# Mutating a minibinder against a Fis family transcriptional regulator

Our target is a Fis family transcriptional regulator, with this sequence: MARTSGNMAPQRTPTQKGLMAASKRKYAGIERELIRTLTDACETAKSEIVGFQWLTHDVDYERFPQSLSVTWMFDTEANKAKALACADKARMLALTLAAFEEVGISVTRTADHVTFSVEQPARGKRGQGH

We start from this 78-residue minibinder: NGPFEPFLELFVPLPNGDYASLEIQRRLYRDRRGRWRYAYRAKVIVFKNGRIKIYIYPQADDAEDLVRLFYRIVREVQ

Co-folded model of the target and the binder:
Amino acid sequence: MARTSGNMAPQRTPTQKGLMAASKRKYAGIERELIRTLTDACETAKSEIVGFQWLTHDVDYERFPQSLSVTWMFDTEANKAKALACADKARMLALTLAAFEEVGISVTRTADHVTFSVEQPARGKRGQGH
Amino acid sequence: NGPFEPFLELFVPLPNGDYASLEIQRRLYRDRRGRWRYAYRAKVIVFKNGRIKIYIYPQADDAEDLVRLFYRIVREVQ
Repeated sequence: MARTSGNMAPQRTPTQKGLMAASKRKYAGIERELIRTLTDACETAKSEIVGFQWLTHDVDYERFPQSLSVTWMFDTEANKAKALACADKARMLALTLAAFEEVGISVTRTADHVTFSVEQPARGKRGQGH
Repeated sequence: NGPFEPFLELFVPLPNGDYASLEIQRRLYRDRRGRWRYAYRAKVIVFKNGRIKIYIYPQADDAEDLVRLFYRIVREVQ
């Protein structure tokens, strides 16, 4: 069950669907390193920034590095707003940039690749408010 | 503090060759009361519709919470 993935690859060319987006073997290495460097950034920020909880990154390797997006997730809107109004914002941008640079990824403006958001535990009651 | 070690891996195939996977790692650390405890971290990968989304959870005290979160993600992307 947990390890049943061994025979999934031959049915289609799944690398052609998602990772085949120019992300052949060379992008697989970049992906692994980016996960590592963003994990380090995440652990650092968790110890420094009140209300920061976790991060995600999202990428379409057919449009790399332009499509690279990193989202910093906070526990509350209030804590997010406080962090964005002080040096914590610059810190999160600097940590993101350092993670990209360690992997050898060059972007024009780090801020264009970073989003700040909130995911609340009360989501079951329509915490997202949509 | 010890190094992070593999603890649990889950893989969920989705339609059309898409998938979601979870990797949980753990390490021993000594809490303020001097007790040995496990700290967990997790990575979730969702490959769907030509995009990769990776969730990095840097710290958790309970692996079961991470597994529940993973299956919530799986439900939401279907």

Every structure here is predicted, and every verdict on binding is computed from those modelled interfaces rather than measured.

## Trial 1: Q59N

We begin with Q59N, which performs about as well in silico as the starting design, our first incumbent. Binder Gln59 sits in a loop and only grazes target Lys46. Asparagine offers the same amide on a shorter side chain and, although the binder shifts, makes the same glancing contact. We keep the incumbent.

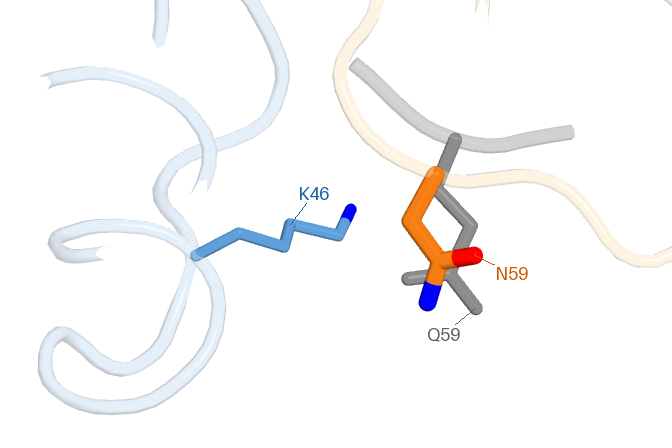
Q59N beside target Lys46, with the old side chain in gray, the new one in orange and the target's residues in blue. Throughout, dashed lines are the polar contacts of just the one model drawn; the description keeps to bonds found in a majority of the models.

## Trial 2: R41Y

R41Y is predicted to destabilize the complex. Arg41, on the binder's third strand, forms a salt bridge with Glu43 on a target helix. Tyrosine replaces that flexible, charged side chain with a bulky neutral ring. The lost charge or the added ring could be responsible, but the mutant cannot be placed reliably on the target, so we have no new contacts to inspect. Arg41 stays.

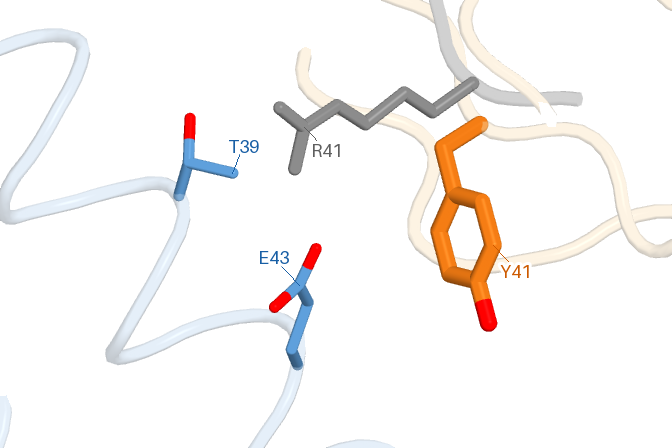
R41Y with target Thr39 and Glu43.

## Trial 3: R72D

With R72D, predicted stability is essentially unchanged. Arg72, on the binder's helix, has no consistent partner on the target at this stage. Aspartate reverses the charge and, in a shifted pose, just brushes target Arg123. Opposite charges can attract, but so faint a contact apparently adds little, and the incumbent stands.

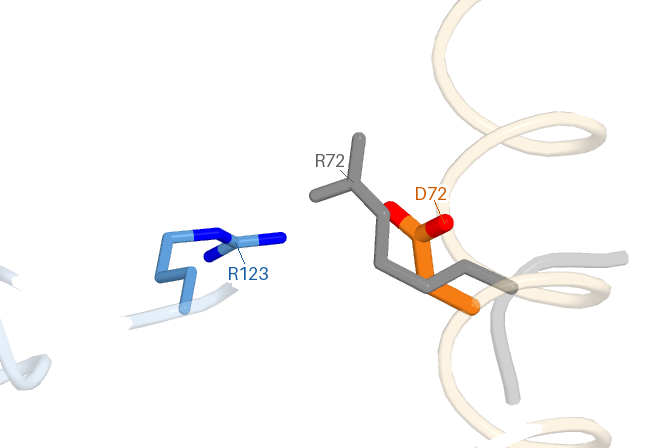
R72D with target Arg123.

## Trial 4: I52Y

I52Y comes out level with the incumbent in silico. Ile52, on the binder's fourth strand, rests against target Glu31 and Tyr61 while its backbone hydrogen-bonds to that of target Val59. With tyrosine, the binder moves and loses the Glu31 contact but keeps the rest. Backbone pairing can survive a change of side chain, which may explain the tolerance. We stay with isoleucine.

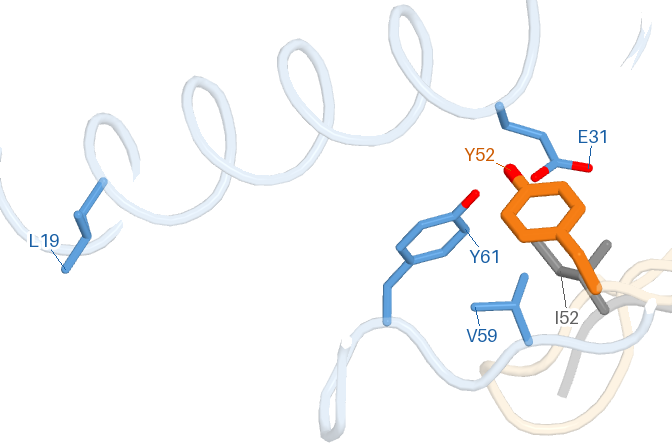
I52Y with target Leu19, Glu31, Val59 and Tyr61.

## Trial 5: I54M

Next is I54M, predicted neither to stabilize nor to destabilize the complex. Ile54, further along the same binder strand, touches target Glu31, Ile35 and His57, and pairs with the backbone of His57. Methionine, also hydrophobic but more flexible, keeps all of this except the Glu31 contact. Elsewhere, binder Arg51 gains a salt bridge to target Asp60. With no net benefit, the mutation is set aside.

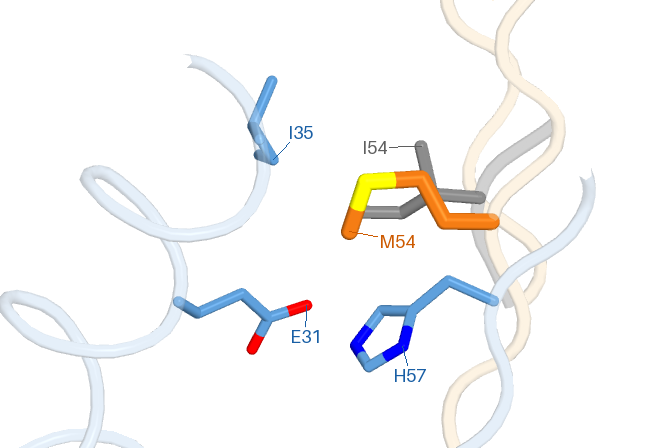
I54M with target Glu31, Ile35 and His57.

## Trial 6: F47P

F47P makes no appreciable difference in silico. Proline removes a backbone hydrogen-bond donor and often disrupts strands, so you might expect a cost on the binder's third strand. The pose does change, but neither phenylalanine nor proline holds a lasting contact with the target, which may be why the interface is indifferent. The incumbent remains.

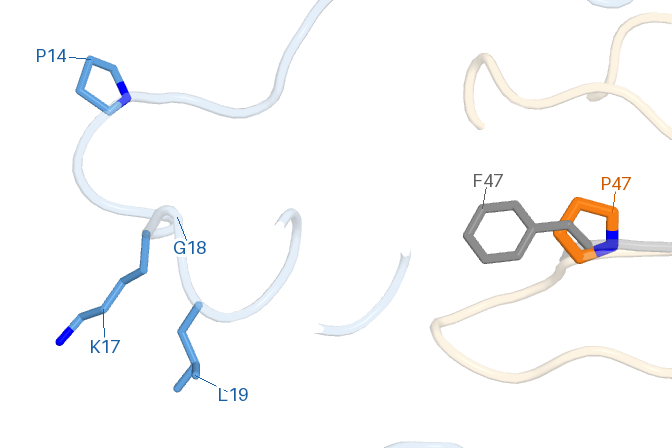
F47P with target Pro14, Lys17, Gly18 and Leu19.

## Trial 7: E9K

E9K roughly ties with the incumbent in silico. This is a charge reversal on the binder's first strand, where neither the old glutamate nor the new lysine steadily engages the target. Without a partner, the sign of the charge seems to matter little, and we keep Glu9.

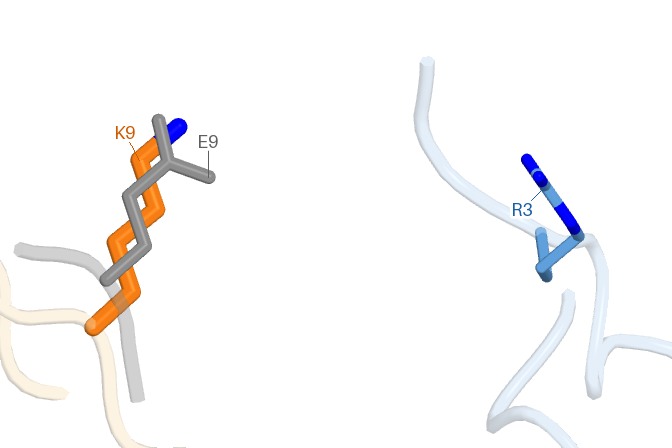
E9K with target Arg3.

## Trial 8: K53Q

K53Q leaves the predicted stability of the complex about where it was. Lys53, on the binder's fourth strand, lies against target Thr56 and Asp58. Glutamine, in an altered pose, gives up Thr56 but stays against Asp58 and hydrogen-bonds to it. That looks like an even trade, and we do not carry it forward.

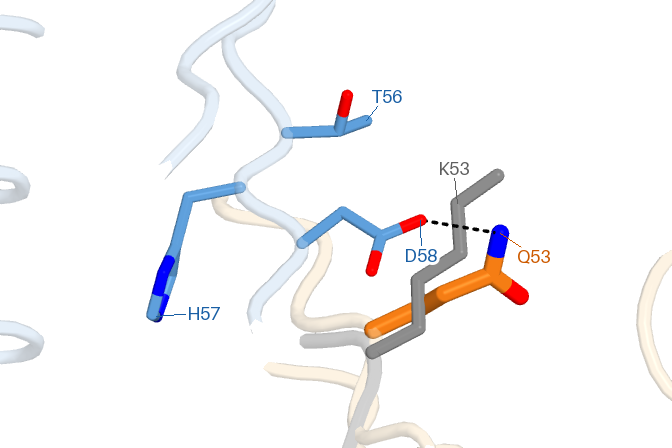
K53Q with target Thr56, His57 and Asp58.

## Trial 9: I56E

I56E underperforms in silico. Ile56, also on the binder's fourth strand, nestles against Leu38, Thr39 and Cys42 of the target helix, while its backbone pairs with target Leu55. The glutamate variant yields no trustworthy pose, so we must reason from the old contacts. This patch is largely nonpolar, and a carboxylate would probably have to shed water there with no positive charge to compensate. We keep Ile56.

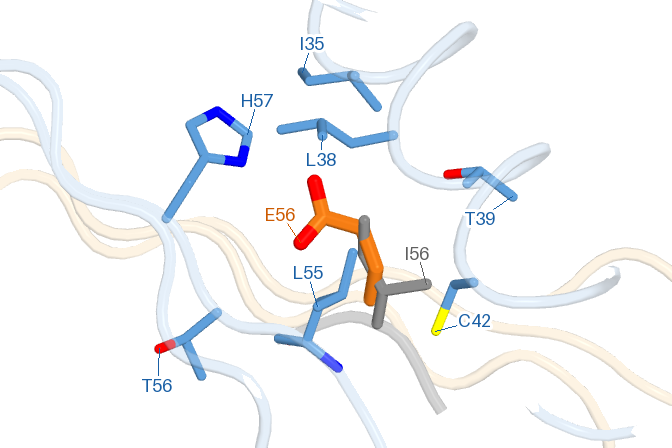
I56E with target residues including Leu38, Thr39, Cys42 and Leu55.

## Trial 10: L69R

L69R outperforms the incumbent in silico. Leu69, on the binder's helix, makes no persistent contact with the target. Arginine reaches further, lying against target Trp54 and forming a salt bridge with target Glu119. It seems well suited to this spot, since its long side chain can cover an aromatic ring while its charged tip meets an acid.

The binder also repositions, and its Arg51 gains a salt bridge to target Asp60, though that same bridge accompanied I54M without a net gain. The L69R variant becomes our incumbent.

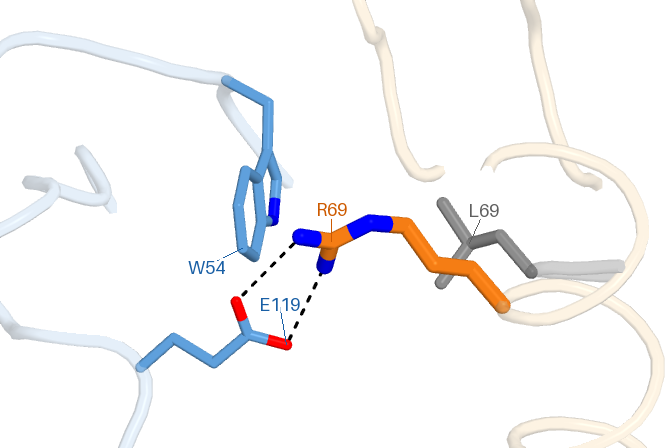
L69R with target Trp54 and Glu119.

## Trial 11: K43V

Adding K43V is predicted to stabilize the complex by a large margin. In the incumbent, Lys43 on the binder's third strand leans on target Ile35 and Thr39, without a salt bridge to satisfy its charge. Valine touches only Ile35, but it is compact, hydrophobic and at home in a strand.

The binder settles into a new pose, in which its Pro58 reaches target Gln53 and its Gln59 makes hydrogen bonds to target Glu43, including through the backbone. A plausible reading is that valine both suits Ile35 and lets that loop seat more closely. The incumbent is now K43V+L69R.

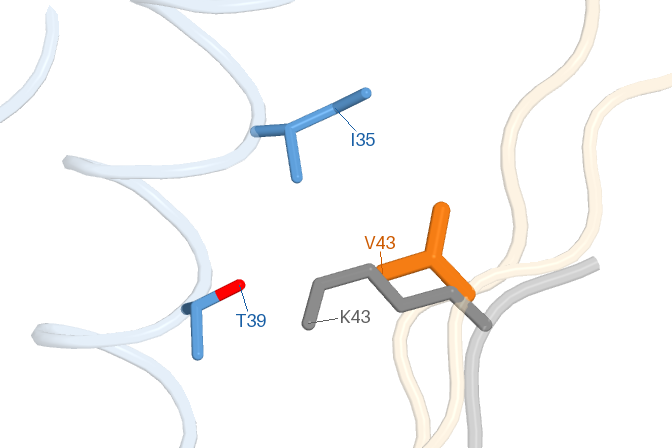
K43V with target Ile35 and Thr39.

## Trial 12: R51F

R51F performs on a par with the new incumbent in silico. Arg51, on the binder's fourth strand, forms salt bridges with target Asp58 and Asp60. Phenylalanine still rests on Asp60 but cannot pair with either charge. Those bridges therefore seem dispensable, as salt bridges often are when water competes for them. The incumbent keeps its arginine.

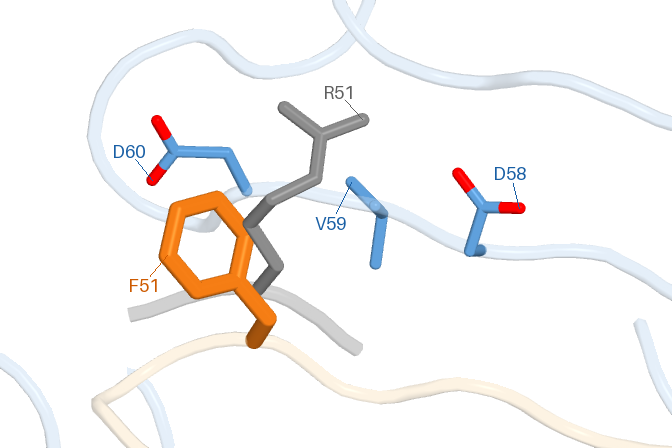
R51F with target Asp58, Val59 and Asp60.

## Trial 13: I54L

I54L underperforms badly in silico. Locally, little changes on the binder's fourth strand: leucine keeps target Ile35, His57 and the backbone pairing, and loses Glu31, just as methionine did. But the binder shifts, its Pro58 leaves target Gln53, and its Gln59 loses the hydrogen bonds to target Glu43.

Leucine branches one carbon further from the backbone than isoleucine, and that shape may unseat the loop. Methionine may have been tolerated because it is flexible, or because it was tried before those loop contacts existed. We discard I54L.

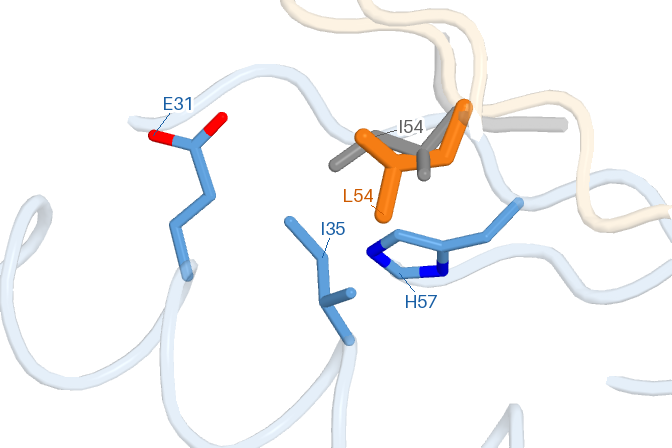
I54L with target Glu31, Ile35 and His57.

## Trial 14: R41A

For R41A, the prediction is no real change in stability. By now Arg41, on the binder's third strand, touches target Thr39 and no longer bridges to target Glu43. Alanine loses even that contact as the pose adjusts. So arginine is dispensable in this incumbent. Tyrosine's earlier penalty might reflect bulk, or a bridge that mattered more in the starting design, and we cannot separate the two. The incumbent is unchanged.

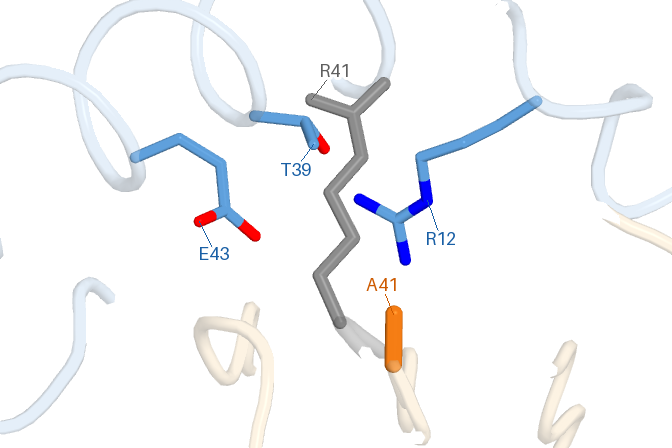
R41A with target Arg12, Thr39 and Glu43.

## Trial 15: Y55L

Y55L is predicted to destabilize the complex severely. Tyrosine and leucine both contact target Thr56 from the binder's fourth strand, so the local contacts do not explain it. Further away, the pose changes and binder Gln59 loses its hold on target Glu43, hydrogen bonds included. Perhaps the broad aromatic ring supports the geometry that presents this loop. We retain Tyr55.

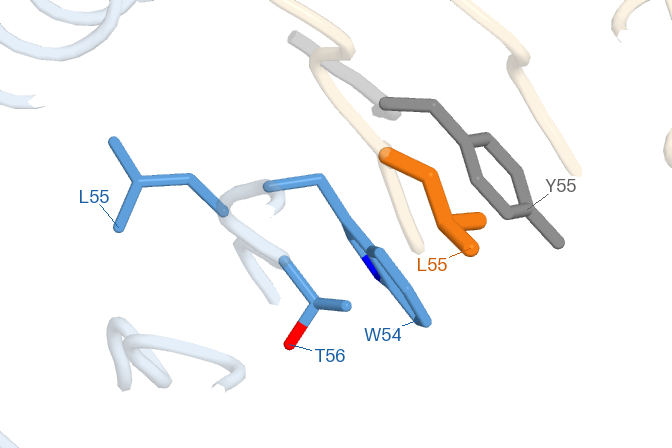
Y55L with target Trp54, Leu55 and Thr56.

## Trial 16: Q59L

In silico, Q59L underperforms the incumbent. Gln59, in the binder's loop, now lies against target Glu43 and hydrogen-bonds to it. Leucine has no amide and ends up against target Lys46 instead, while the binder moves and its Pro58 loses target Gln53. Recall that Q59N was neutral, but it kept an amide and came before these bonds had formed. The polar side chain appears useful in the present pose, and Gln59 stays.

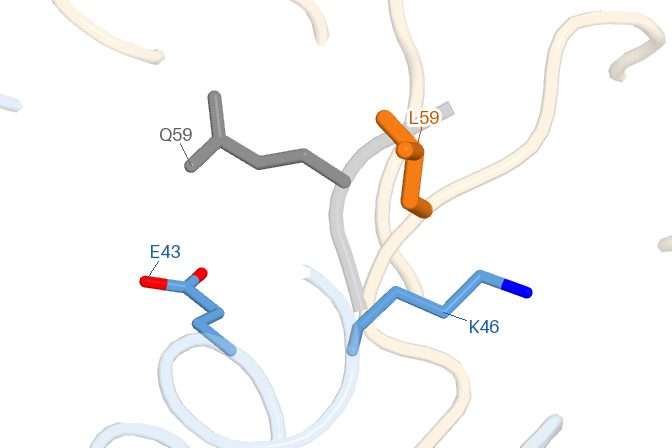
Q59L with target Glu43 and Lys46.

## Trial 17: I54V

I54V is predicted to stabilize the complex. On the binder's fourth strand, valine keeps the contacts with target Ile35 and His57, including the backbone pairing. It loses target Glu31, and binder Arg51 loses its bridge to target Asp60, so no new contact explains the gain.

Methionine, leucine and valine all lose Glu31 with different outcomes, so that contact cannot be what separates them. Shape is the likelier reason: valine keeps isoleucine's branch next to the backbone in a smaller side chain and, unlike leucine, preserves the loop contacts. We adopt the mutation.

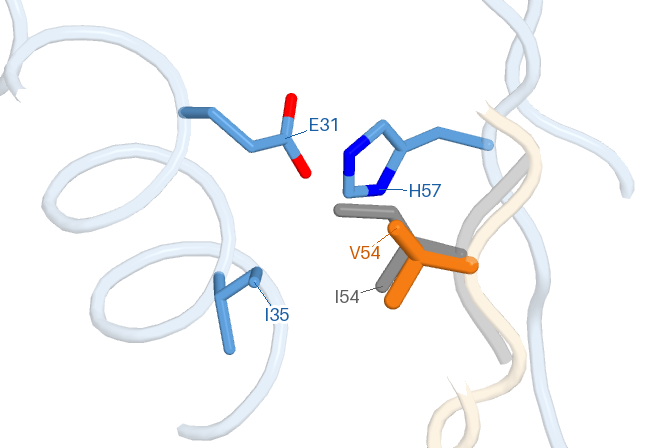
I54V with target Glu31, Ile35 and His57.

## K43V+I54V+L69R: what this target wants

The best design overall carries K43V+I54V+L69R and far outperforms the starting design in silico. Here is its sequence: NGPFEPFLELFVPLPNGDYASLEIQRRLYRDRRGRWRYAYRAVVIVFKNGRIKVYIYPQADDAEDLVRRFYRIVREVQ

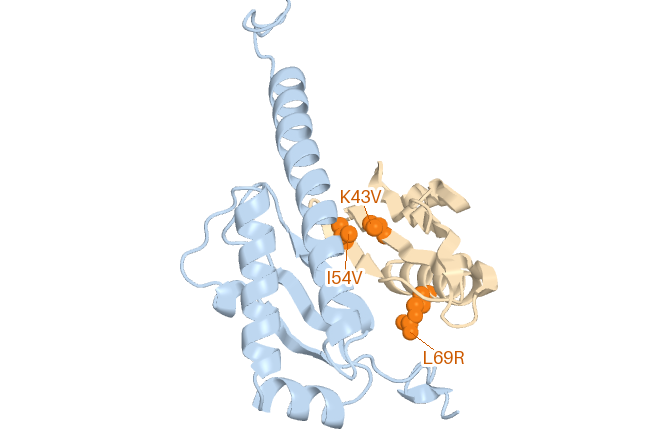
The whole final complex, with the target in pale blue, the binder in pale orange and the side chains of K43V+I54V+L69R as orange spheres.

The predictions favor a binder strand that pairs with a target strand, joining the backbones of binder positions 52, 54 and 56 to target Val59, His57 and Leu55. Facing the target helix, they favor compact hydrophobic residues branched next to the backbone: binder Val43 and Val54 against target Ile35, and binder Ile56 against target Leu38, Thr39 and Cys42.

Around that core, they favor keeping the binder's aromatic Tyr55 and a loop in which Pro58 reaches target Gln53 and the Gln59 amide bonds to target Glu43. On the binder's helix, a long, positive Arg69 engages target Trp54 and Glu119. Binder Arg72 also bridges to Glu119 in the final model, though no trial isolates that contact.

Binder positions 9, 47, 51, 52 and 53 tolerate the mutations tried. The choices to avoid, by these predictions, are lysine at binder position 43, glutamate at 56, tyrosine at 41, and leucine at 54, 55 or 59. Even a conservative swap on the strand can cost the loop its modelled contacts, so the favored side chains are those that fit locally and leave that loop seated.